# Substitutions in a minibinder for a bacterial PIG-L family deacetylase

The target was a bacterial PIG-L family deacetylase: MKKVLVIAAHPDDEVLGVGGTIIKLVEKDYEIYTYILTDGSSTQYYGDTKKLNQKKEETFKANDILGVKEVIFGNLPDMKLDTISHVKINNEIEKITNKIEPEIIFTHHSGDVNKDHKLIFESTLVVCRPLPGNNIKKIYSYEVPSSTEWGDNKTKDYFIPNIYVTLNKKQINKKCLAMEKYKTELRDYPHPRSLKSIINCSQHRGNQVGYDYAESFILIRELS

The starting minibinder was: GGKYDKNNPEDREKAAEKVAEYFIDERGYDPDKDFTPEKREDIGLRAMVIFWALLDDDGDLDYLSEEELDKMYNKLKKAAKKYKKAKQ

The predicted pose of the binder on its target:
């Protein structure tokens, strides 16, 4: 069974960046696992068990719509990964990659404005070194609306995709429905996390390659 | 898989009612305050997404005429007011 691991810093990153691709891969009989390293407990939600449980419930519902086989939560503090040793972050990711043994990894973009995203990218590359016993064949990075595009626009930090996963209308509709399950994260237009903006982003990427819709990625490394 | 038959008018009406219930019960919308002209396009789009998911219909979300948007928005607004009144 072909196994895919999507690594996300926060709940909803997996839908925003990879949601349509997850749906398409599930239709192609891939087993998709999402690993969300933080529980979304910012200082706003810290210590409020009811809101933390709501966020986890939203995550399960959204990933069920996508067809994800298992959602795995890390317990690392939201927006505070820069206060944790890189060894600890590496160990948390390695524990999951050893358990799942994925062939394909999706991770955040290195030039993202969000420090959690940058740190997860760095740790993913450390854990995914092509050493004996590592089954990972493909590593992609993804963009997250409301984060990646707000980064420093220097050439090294700009998200310049070289992979486009084309999507159809039904797949985009399912992505939108999954995002609707994240009641606390969804925003009104023209915010990048509005449904209209999410659809526009997918249309933009699709039009770059002559299709109605796409999600785009950077291929970091492929072994074939 | 949708729960409802998209070719059955009664099932389409039940699906529209479920969308209205979602906006009120899950999103906390007040149909007397939150269904404004400024929010028409966003609410209409979200309603269409949920409606089509219930019908397992892959309708064209990237093309909504003003007429189709008004029709969906007004239908949702009526159903939401009816649902709120019935909950009292």
């Amino acid at each position: 069974m072909k196994k895919v691991l999507v690594i996300a810093a926060h709940p909803d990153d997996e839908v925003l960046g990879v949601g349509g691709t997850i749906i398409k891969l599930v239709e192609k009989d891939y087993e998709i696992y999402t690993y969300i390293l933080t529980d979304g407990s910012s200082t706003q939600y810290y210590g409020d068990t009811k809101k933390l449980n709501q966020k986890k419930e939203e995550t399960f519902k959204a990933n069920d719509i996508l067809g994800v086989k298992e959602v795995i939560f890390g317990n690392l503090p939201d927006m505070k990964l820069d206060t944790i040793s890189h060894v600890k972050i590496n160990n948390e990711i390695e524990k999951i990659t050893n358990k799942i043994e994925p062939e394909i990894i999706f991770t955040h973009h290195s030039g993202d404005v969000n420090k959690d995203h940058k740190l997860i990218f760095e740790s993913t590359l450390v854990v995914c070194r092509p050493l004996p016993g590592n089954n990972i064949k493909k590593i992609y990075s993804y963009e997250v609306p409301s984060s990646t595009e707000w980064g420093d626009n220097k050439t090294k930090d700009y998200f310049i995709p070289n992979i486009y996963v084309t999507l159809n209308k039904k797949q985009i509709n399912k992505k939108c429905l999954a995002m609707e399950k994240y009641k606390t994260e969804l925003r009104d237009y023209p915010h990048p996390r509005s449904l209209k903006s999410i659809i526009n982003c997918s249309q933009h990427r699709g039009n770059q390659v002559g299709y109605d819709y796409a999600e785009s990625f950077i291929l970091i490394r492929e072994l074939s | 898989g949708g729960k409802y038959d998209k070719n059955n008018p009664e099932d389409r009406e039940k699906a529209a009612e479920k969308v209205a219930e979602y906006f009120i019960d899950e999103r906390g919308y007040d149909p007397d305050k939150d269904f404004t002209p400024e929010k028409r396009e966003d609410i209409g789009l979200r309603a269409m997404v949920i409606f089509w998911a219930l019908l397992d219909d892959d309708g064209d979300l990237d093309y909504l005429s003003e007429e189709e948007l008004d029709k969906m928005y007004n239908k949702l607004k009526k159903a939401a007011k009816k649902y709120k009144k019935a909950k009292q």

Every structure and change in binding described here was predicted, not measured.

Round 1. The first substitution, p.Tyr22His, left predicted affinity about level, so the starting design remained the running best. In the binder's first helix, Tyr22 had hydrogen-bonded to the side chain and backbone of target Glu180, which the shorter histidine hardly reached. Binder Arg27 picked up bonds to that glutamate, possibly compensating.

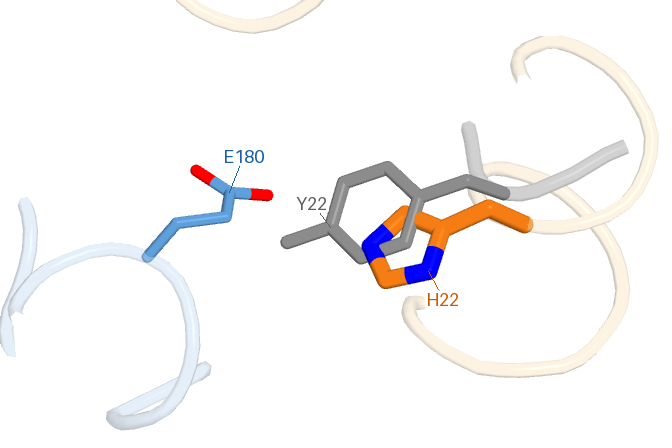
The p.Tyr22His substitution beside target Glu180, with the old side chain gray, the new one orange and the target blue. These views use one predicted model apiece and draw its polar contacts as dashes; only those that persist from model to model count as bonds in the text.

Round 2. The p.Leu61Glu variant was predicted to be beneficial and became the running best. The binder's loop leucine had rested against target Lys169 and Asn173, whereas glutamate hydrogen-bonded to Lys169 through its own backbone. An acidic residue may suit the lysine's surroundings better, although it formed no salt bridge.

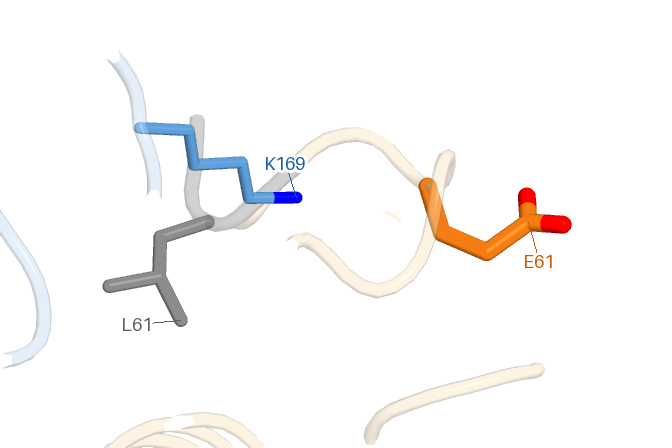
The p.Leu61Glu substitution near target Lys169, with the old binder laid onto the new pose.

Round 3. With p.Glu41Ser, predicted binding moved upward, and the substitution was kept. Glu41, in the binder's second helix, had formed a salt bridge with target Lys196, which serine only grazed. The benefit may have come from next door, where binder Asp42 settled against target Asp188 and Tyr189 and hydrogen-bonded to the latter's backbone.

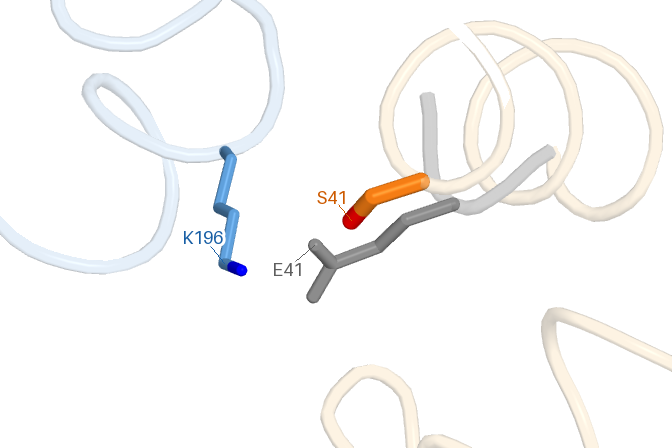
The p.Glu41Ser substitution beside target Lys196.

Round 4. The sequence containing p.Asp42Trp was predicted to bind far more loosely and was set aside. Tryptophan lay along target loop residues Leu186, Arg187 and Asp188 but gave up aspartate's hydrogen bond to the Tyr189 backbone. Removing the repulsion between two nearby aspartates apparently could not make up for losing that bond.

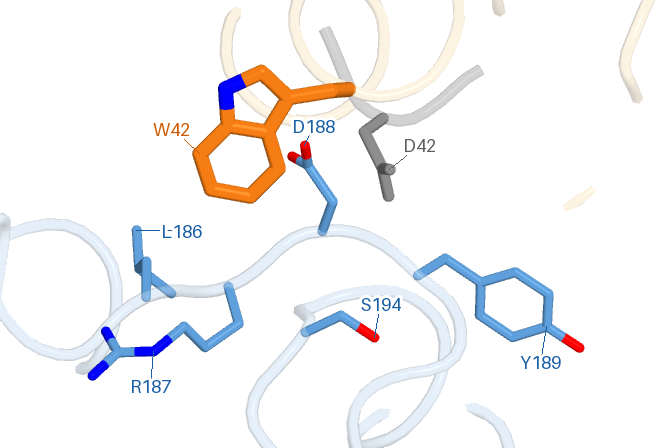
The p.Asp42Trp substitution with target Leu186, Arg187, Asp188 and Tyr189.

Round 5. Relative to the running best, p.Trp52Asn raised predicted affinity and was carried forward. The tryptophan in the binder's second helix had leaned on target Lys169 and Asn173, while asparagine made only glancing contact with Asn173. The contacts did not explain the gain, though a bulky ring may have been a poor match for this polar patch.

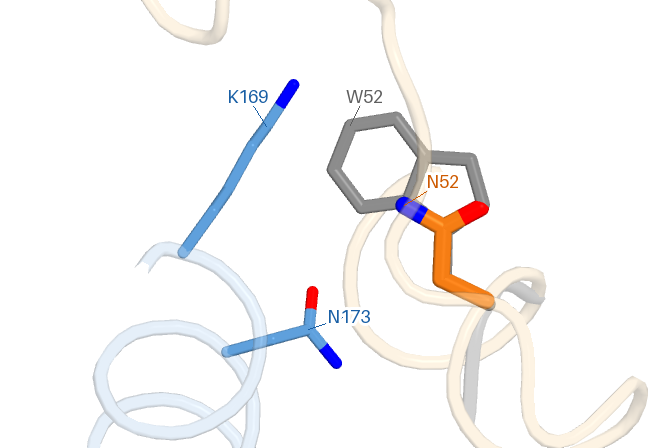
The p.Trp52Asn substitution near target Lys169 and Asn173.

Round 6. The computed verdict on p.Arg46Ser was detrimental, and it was dropped. Binder Arg46 had done two jobs, forming a salt bridge with target Glu180 and lying against target Leu186 and Leu195. Serine managed a hydrogen bond to Glu180, but its lack of charge and reach probably accounted for the decline.

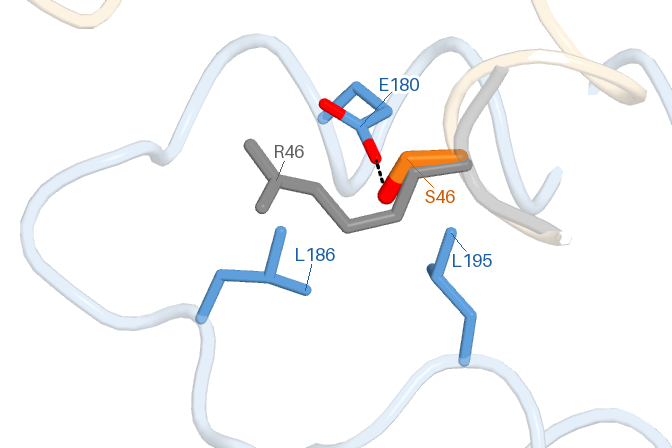
The p.Arg46Ser substitution with target Glu180, Leu186 and Leu195.

Round 7. Together, p.Ile50Tyr and p.Ala53Gln sent predicted binding sharply downward, and neither was kept. Binder position 50 shifted its contact from target Glu180 to Leu177, which position 53 still touched, and binder Tyr22 lost its hold on Glu180. Two larger side chains may have crowded one leucine, but their effects could not be separated.

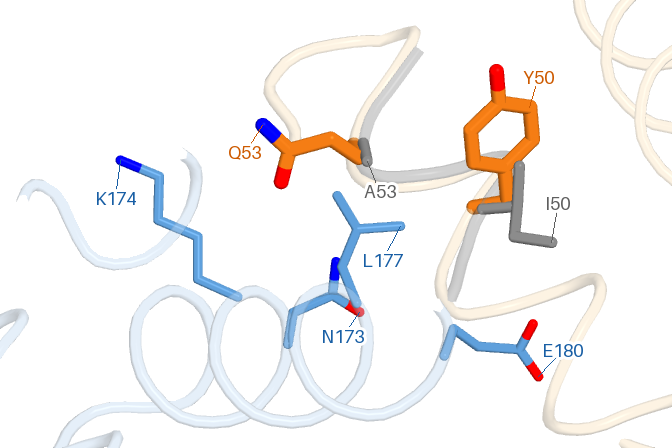
The p.Ile50Tyr and p.Ala53Gln substitutions with target Asn173, Lys174, Leu177 and Glu180.

Round 8. The sequence containing p.Arg27Tyr and p.Arg46Leu was predicted to bind much more loosely and was discarded. Tyrosine hydrogen-bonded to target Glu180 and stayed against Lys183, while leucine touched target Glu180 and Leu195 but no longer Leu186. Both arginines' salt bridges to Glu180 were gone, a plausible cause that implicated neither substitution alone.

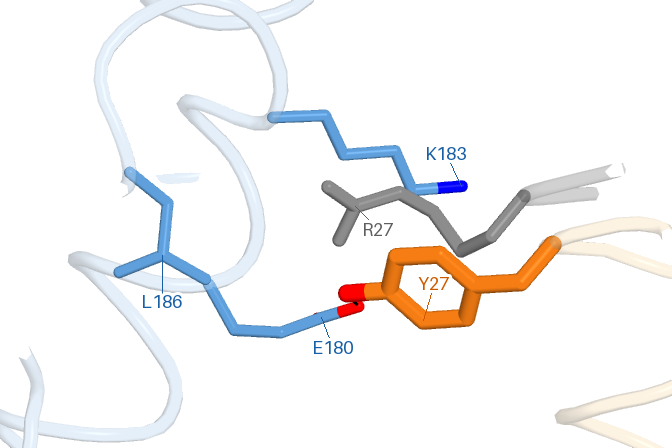
The p.Arg27Tyr substitution with target Glu180, Lys183 and Leu186.

Round 9. Next came p.Glu26Gln, which neither raised nor lowered predicted affinity appreciably, so the running best stood. Both residues hydrogen-bonded to target Lys183 through the binder's backbone, which probably explained why the side chain's charge mattered so little.

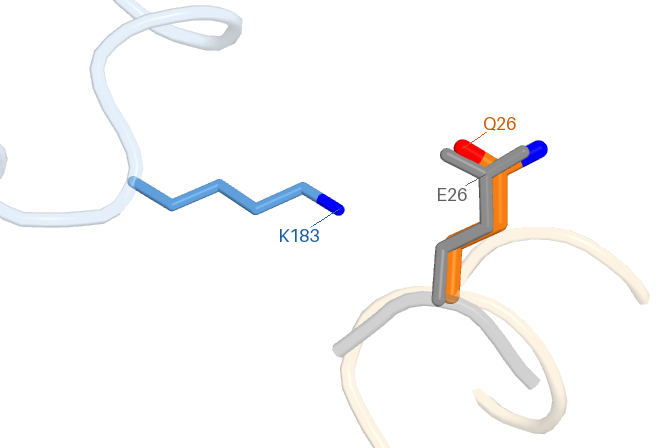
The p.Glu26Gln substitution beside target Lys183.

Round 10. The p.Asp42Ser variant was predicted to be strongly detrimental and was not kept. Serine scarcely met target Asp188 and lost the bond to the Tyr189 backbone, and binder Glu66 lost a salt bridge to target Lys196. With both large and small replacements faring badly, aspartate's fit against this loop seemed to outweigh its unfavorable charge.

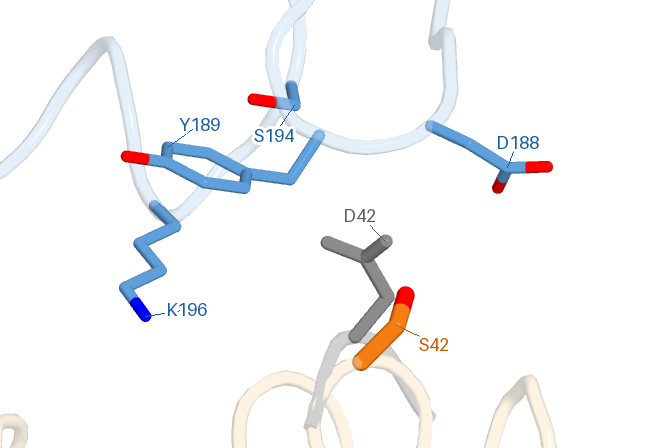
The p.Asp42Ser substitution with target Asp188, Tyr189, Ser194 and Lys196.

Round 11. For p.Ser41Asp with p.Leu45Ile, predicted binding moved upward, giving a new running best. Aspartate formed a salt bridge with target Lys196, and isoleucine kept leucine's contact with that lysine while leaving target Leu195 and Ile199. Binder Asn52 also gained a hydrogen bond to target Asn173. Neither substitution could be credited alone, especially as glutamate at position 41 had made the same bridge yet ranked below serine.

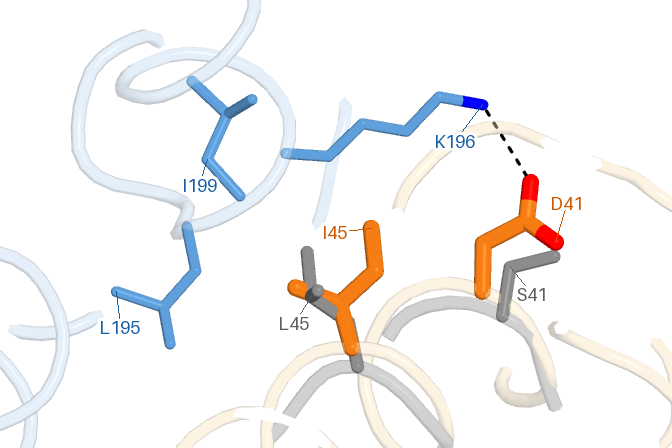
The p.Ser41Asp and p.Leu45Ile substitutions with target Leu195, Lys196 and Ile199.

Round 12. The sequence containing p.Arg27Phe was expected to bind more loosely and was set aside. Phenylalanine rested against target Glu180 but lacked arginine's salt bridge to it and its contact with target Lys183. Binder Tyr22 also let go of Glu180. A nonpolar ring was presumably a poor partner for that carboxylate.

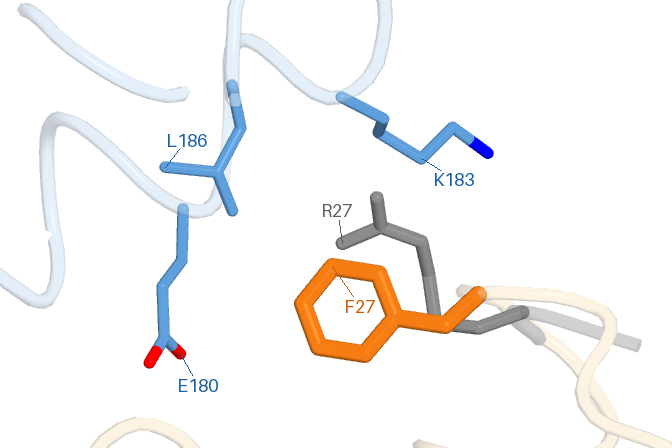
The p.Arg27Phe substitution with target Glu180, Lys183 and Leu186.

Round 13. Relative to the running best, p.Ala53Thr left predicted affinity essentially unchanged, and alanine stayed. Threonine preserved the contact with target Leu177 and added a hydrogen bond to target Asn173, but binder Asn52 lost its own bond to that residue. One may simply have replaced the other.

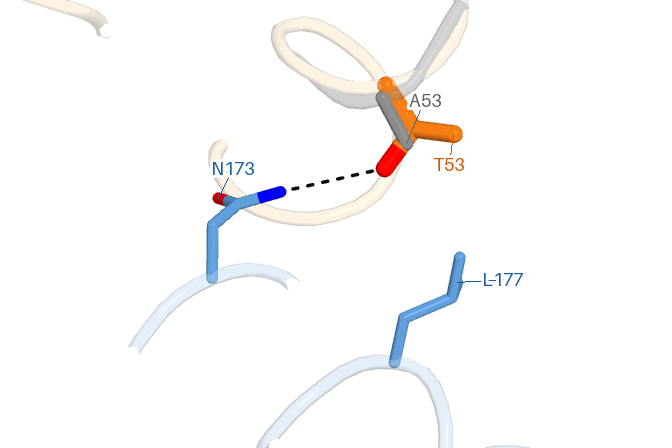
The p.Ala53Thr substitution near target Asn173 and Leu177.

Round 14. The computed verdict on p.Glu38Asp was inconsequential, and it was not carried forward. Neither residue at this position in the binder's second helix made lasting contact with the target, so shortening the side chain while keeping its charge probably disturbed little.

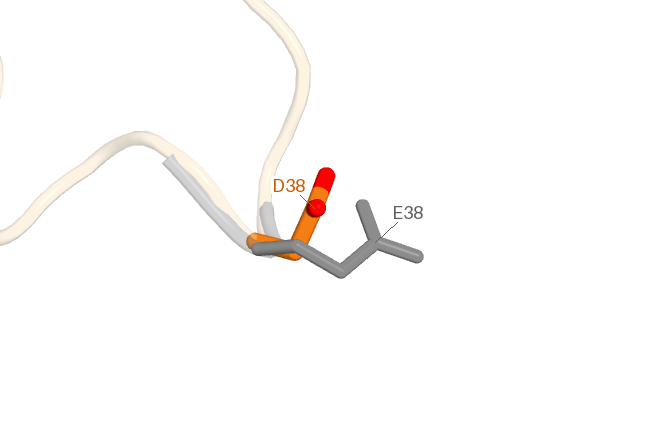
The p.Glu38Asp substitution, with no target residue close enough to draw.

Round 15. With p.Ile45Glu, predicted binding fell steeply, and the running best stood. Isoleucine had lain against target Lys196, but the variant could not be placed reliably on the target, leaving no new contacts to interpret. Since leucine had also been accommodated here, the position may need a hydrophobic side chain against the lysine's hydrocarbon stem.

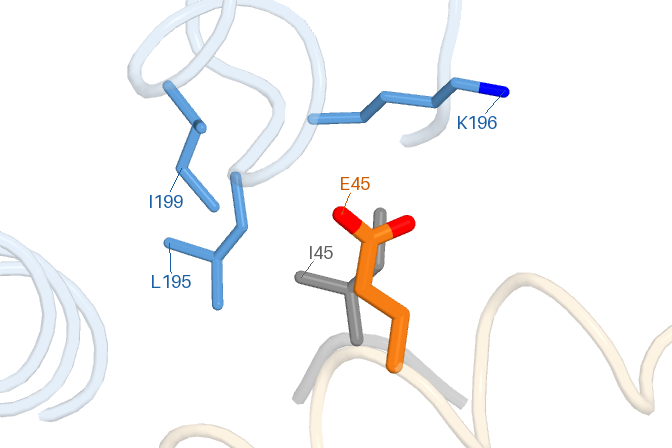
The p.Ile45Glu substitution with target Leu195, Lys196 and Ile199.

Round 16. The sequence containing p.Arg46Tyr and p.Glu61Leu was predicted to bind far more loosely and was discarded. It removed the arginine that engaged target Glu180, Leu186 and Leu195, along with the glutamate whose backbone bonded to target Lys169. The modelled complex was too uncertain to show what replaced those contacts, though rounds 2 and 6 suggested that both substitutions could have contributed.

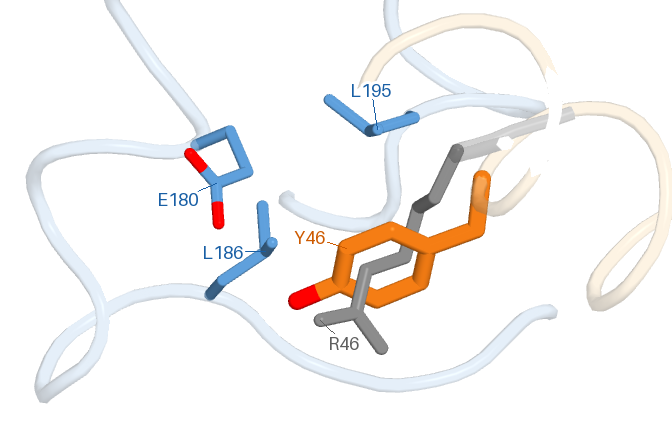
The p.Arg46Tyr substitution with target Glu180, Leu186 and Leu195.

Round 17. Relative to the running best, p.Val49Arg lowered predicted affinity greatly and was dropped. Valine had nestled against target Asn173, Cys176 and Leu177, with its backbone hydrogen-bonded to Asn173. No dependable arrangement emerged for the variant, but a long, charged side chain was probably hard to fit into this compact, partly hydrophobic site.

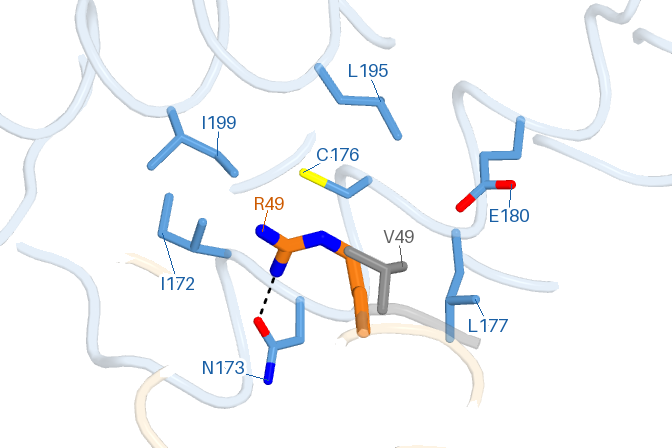
The p.Val49Arg substitution among target residues including Asn173, Cys176 and Leu177.

The best design overall came from round 11 and was predicted to bind far better than the start, from which it differed by p.Glu41Asp, p.Leu45Ile, p.Trp52Asn and p.Leu61Glu. Its sequence was: GGKYDKNNPEDREKAAEKVAEYFIDERGYDPDKDFTPEKRDDIGIRAMVIFNALLDDDGDEDYLSEEELDKMYNKLKKAAKKYKKAKQ

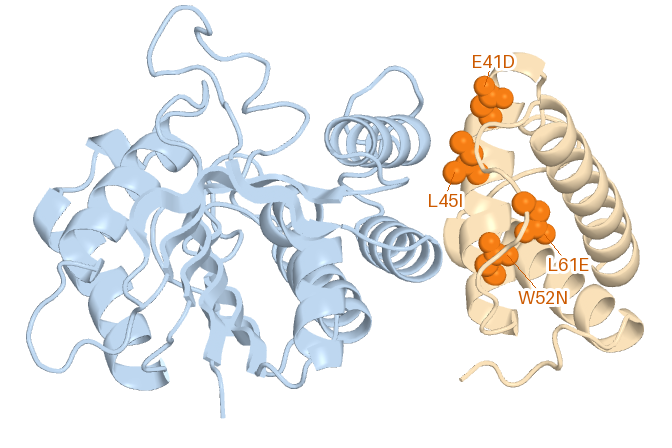
The whole final complex, with the target pale blue, the binder pale orange and side chains that differ from the start as orange spheres.

Taken together, the predictions favored a binder that met target Glu180 with positive charge. Binder Arg27 and Arg46 both formed salt bridges there, and replacing either alone was unfavorable, while the nearby Tyr22 tolerated histidine. They also favored aspartate at binder position 42, hydrogen-bonded to the backbone of target Tyr189 despite the negative charge of neighboring Asp188.

Along the binder's second helix, the preferred side chains were hydrophobic at position 45, against target Lys196, and compact at 49 and 53, against target Leu177. Polar residues did better near target Lys169 and Asn173, namely asparagine at binder position 52 and glutamate at 61. Aspartate at binder position 41 paired with target Lys196, although it was favored only in a joint change with Ile45.

The predictions argued against removing either arginine, replacing Asp42, putting glutamate at 45 or arginine at 49, and enlarging positions 50 and 53 together. Conservative substitutions at binder positions 26 and 38 made little difference.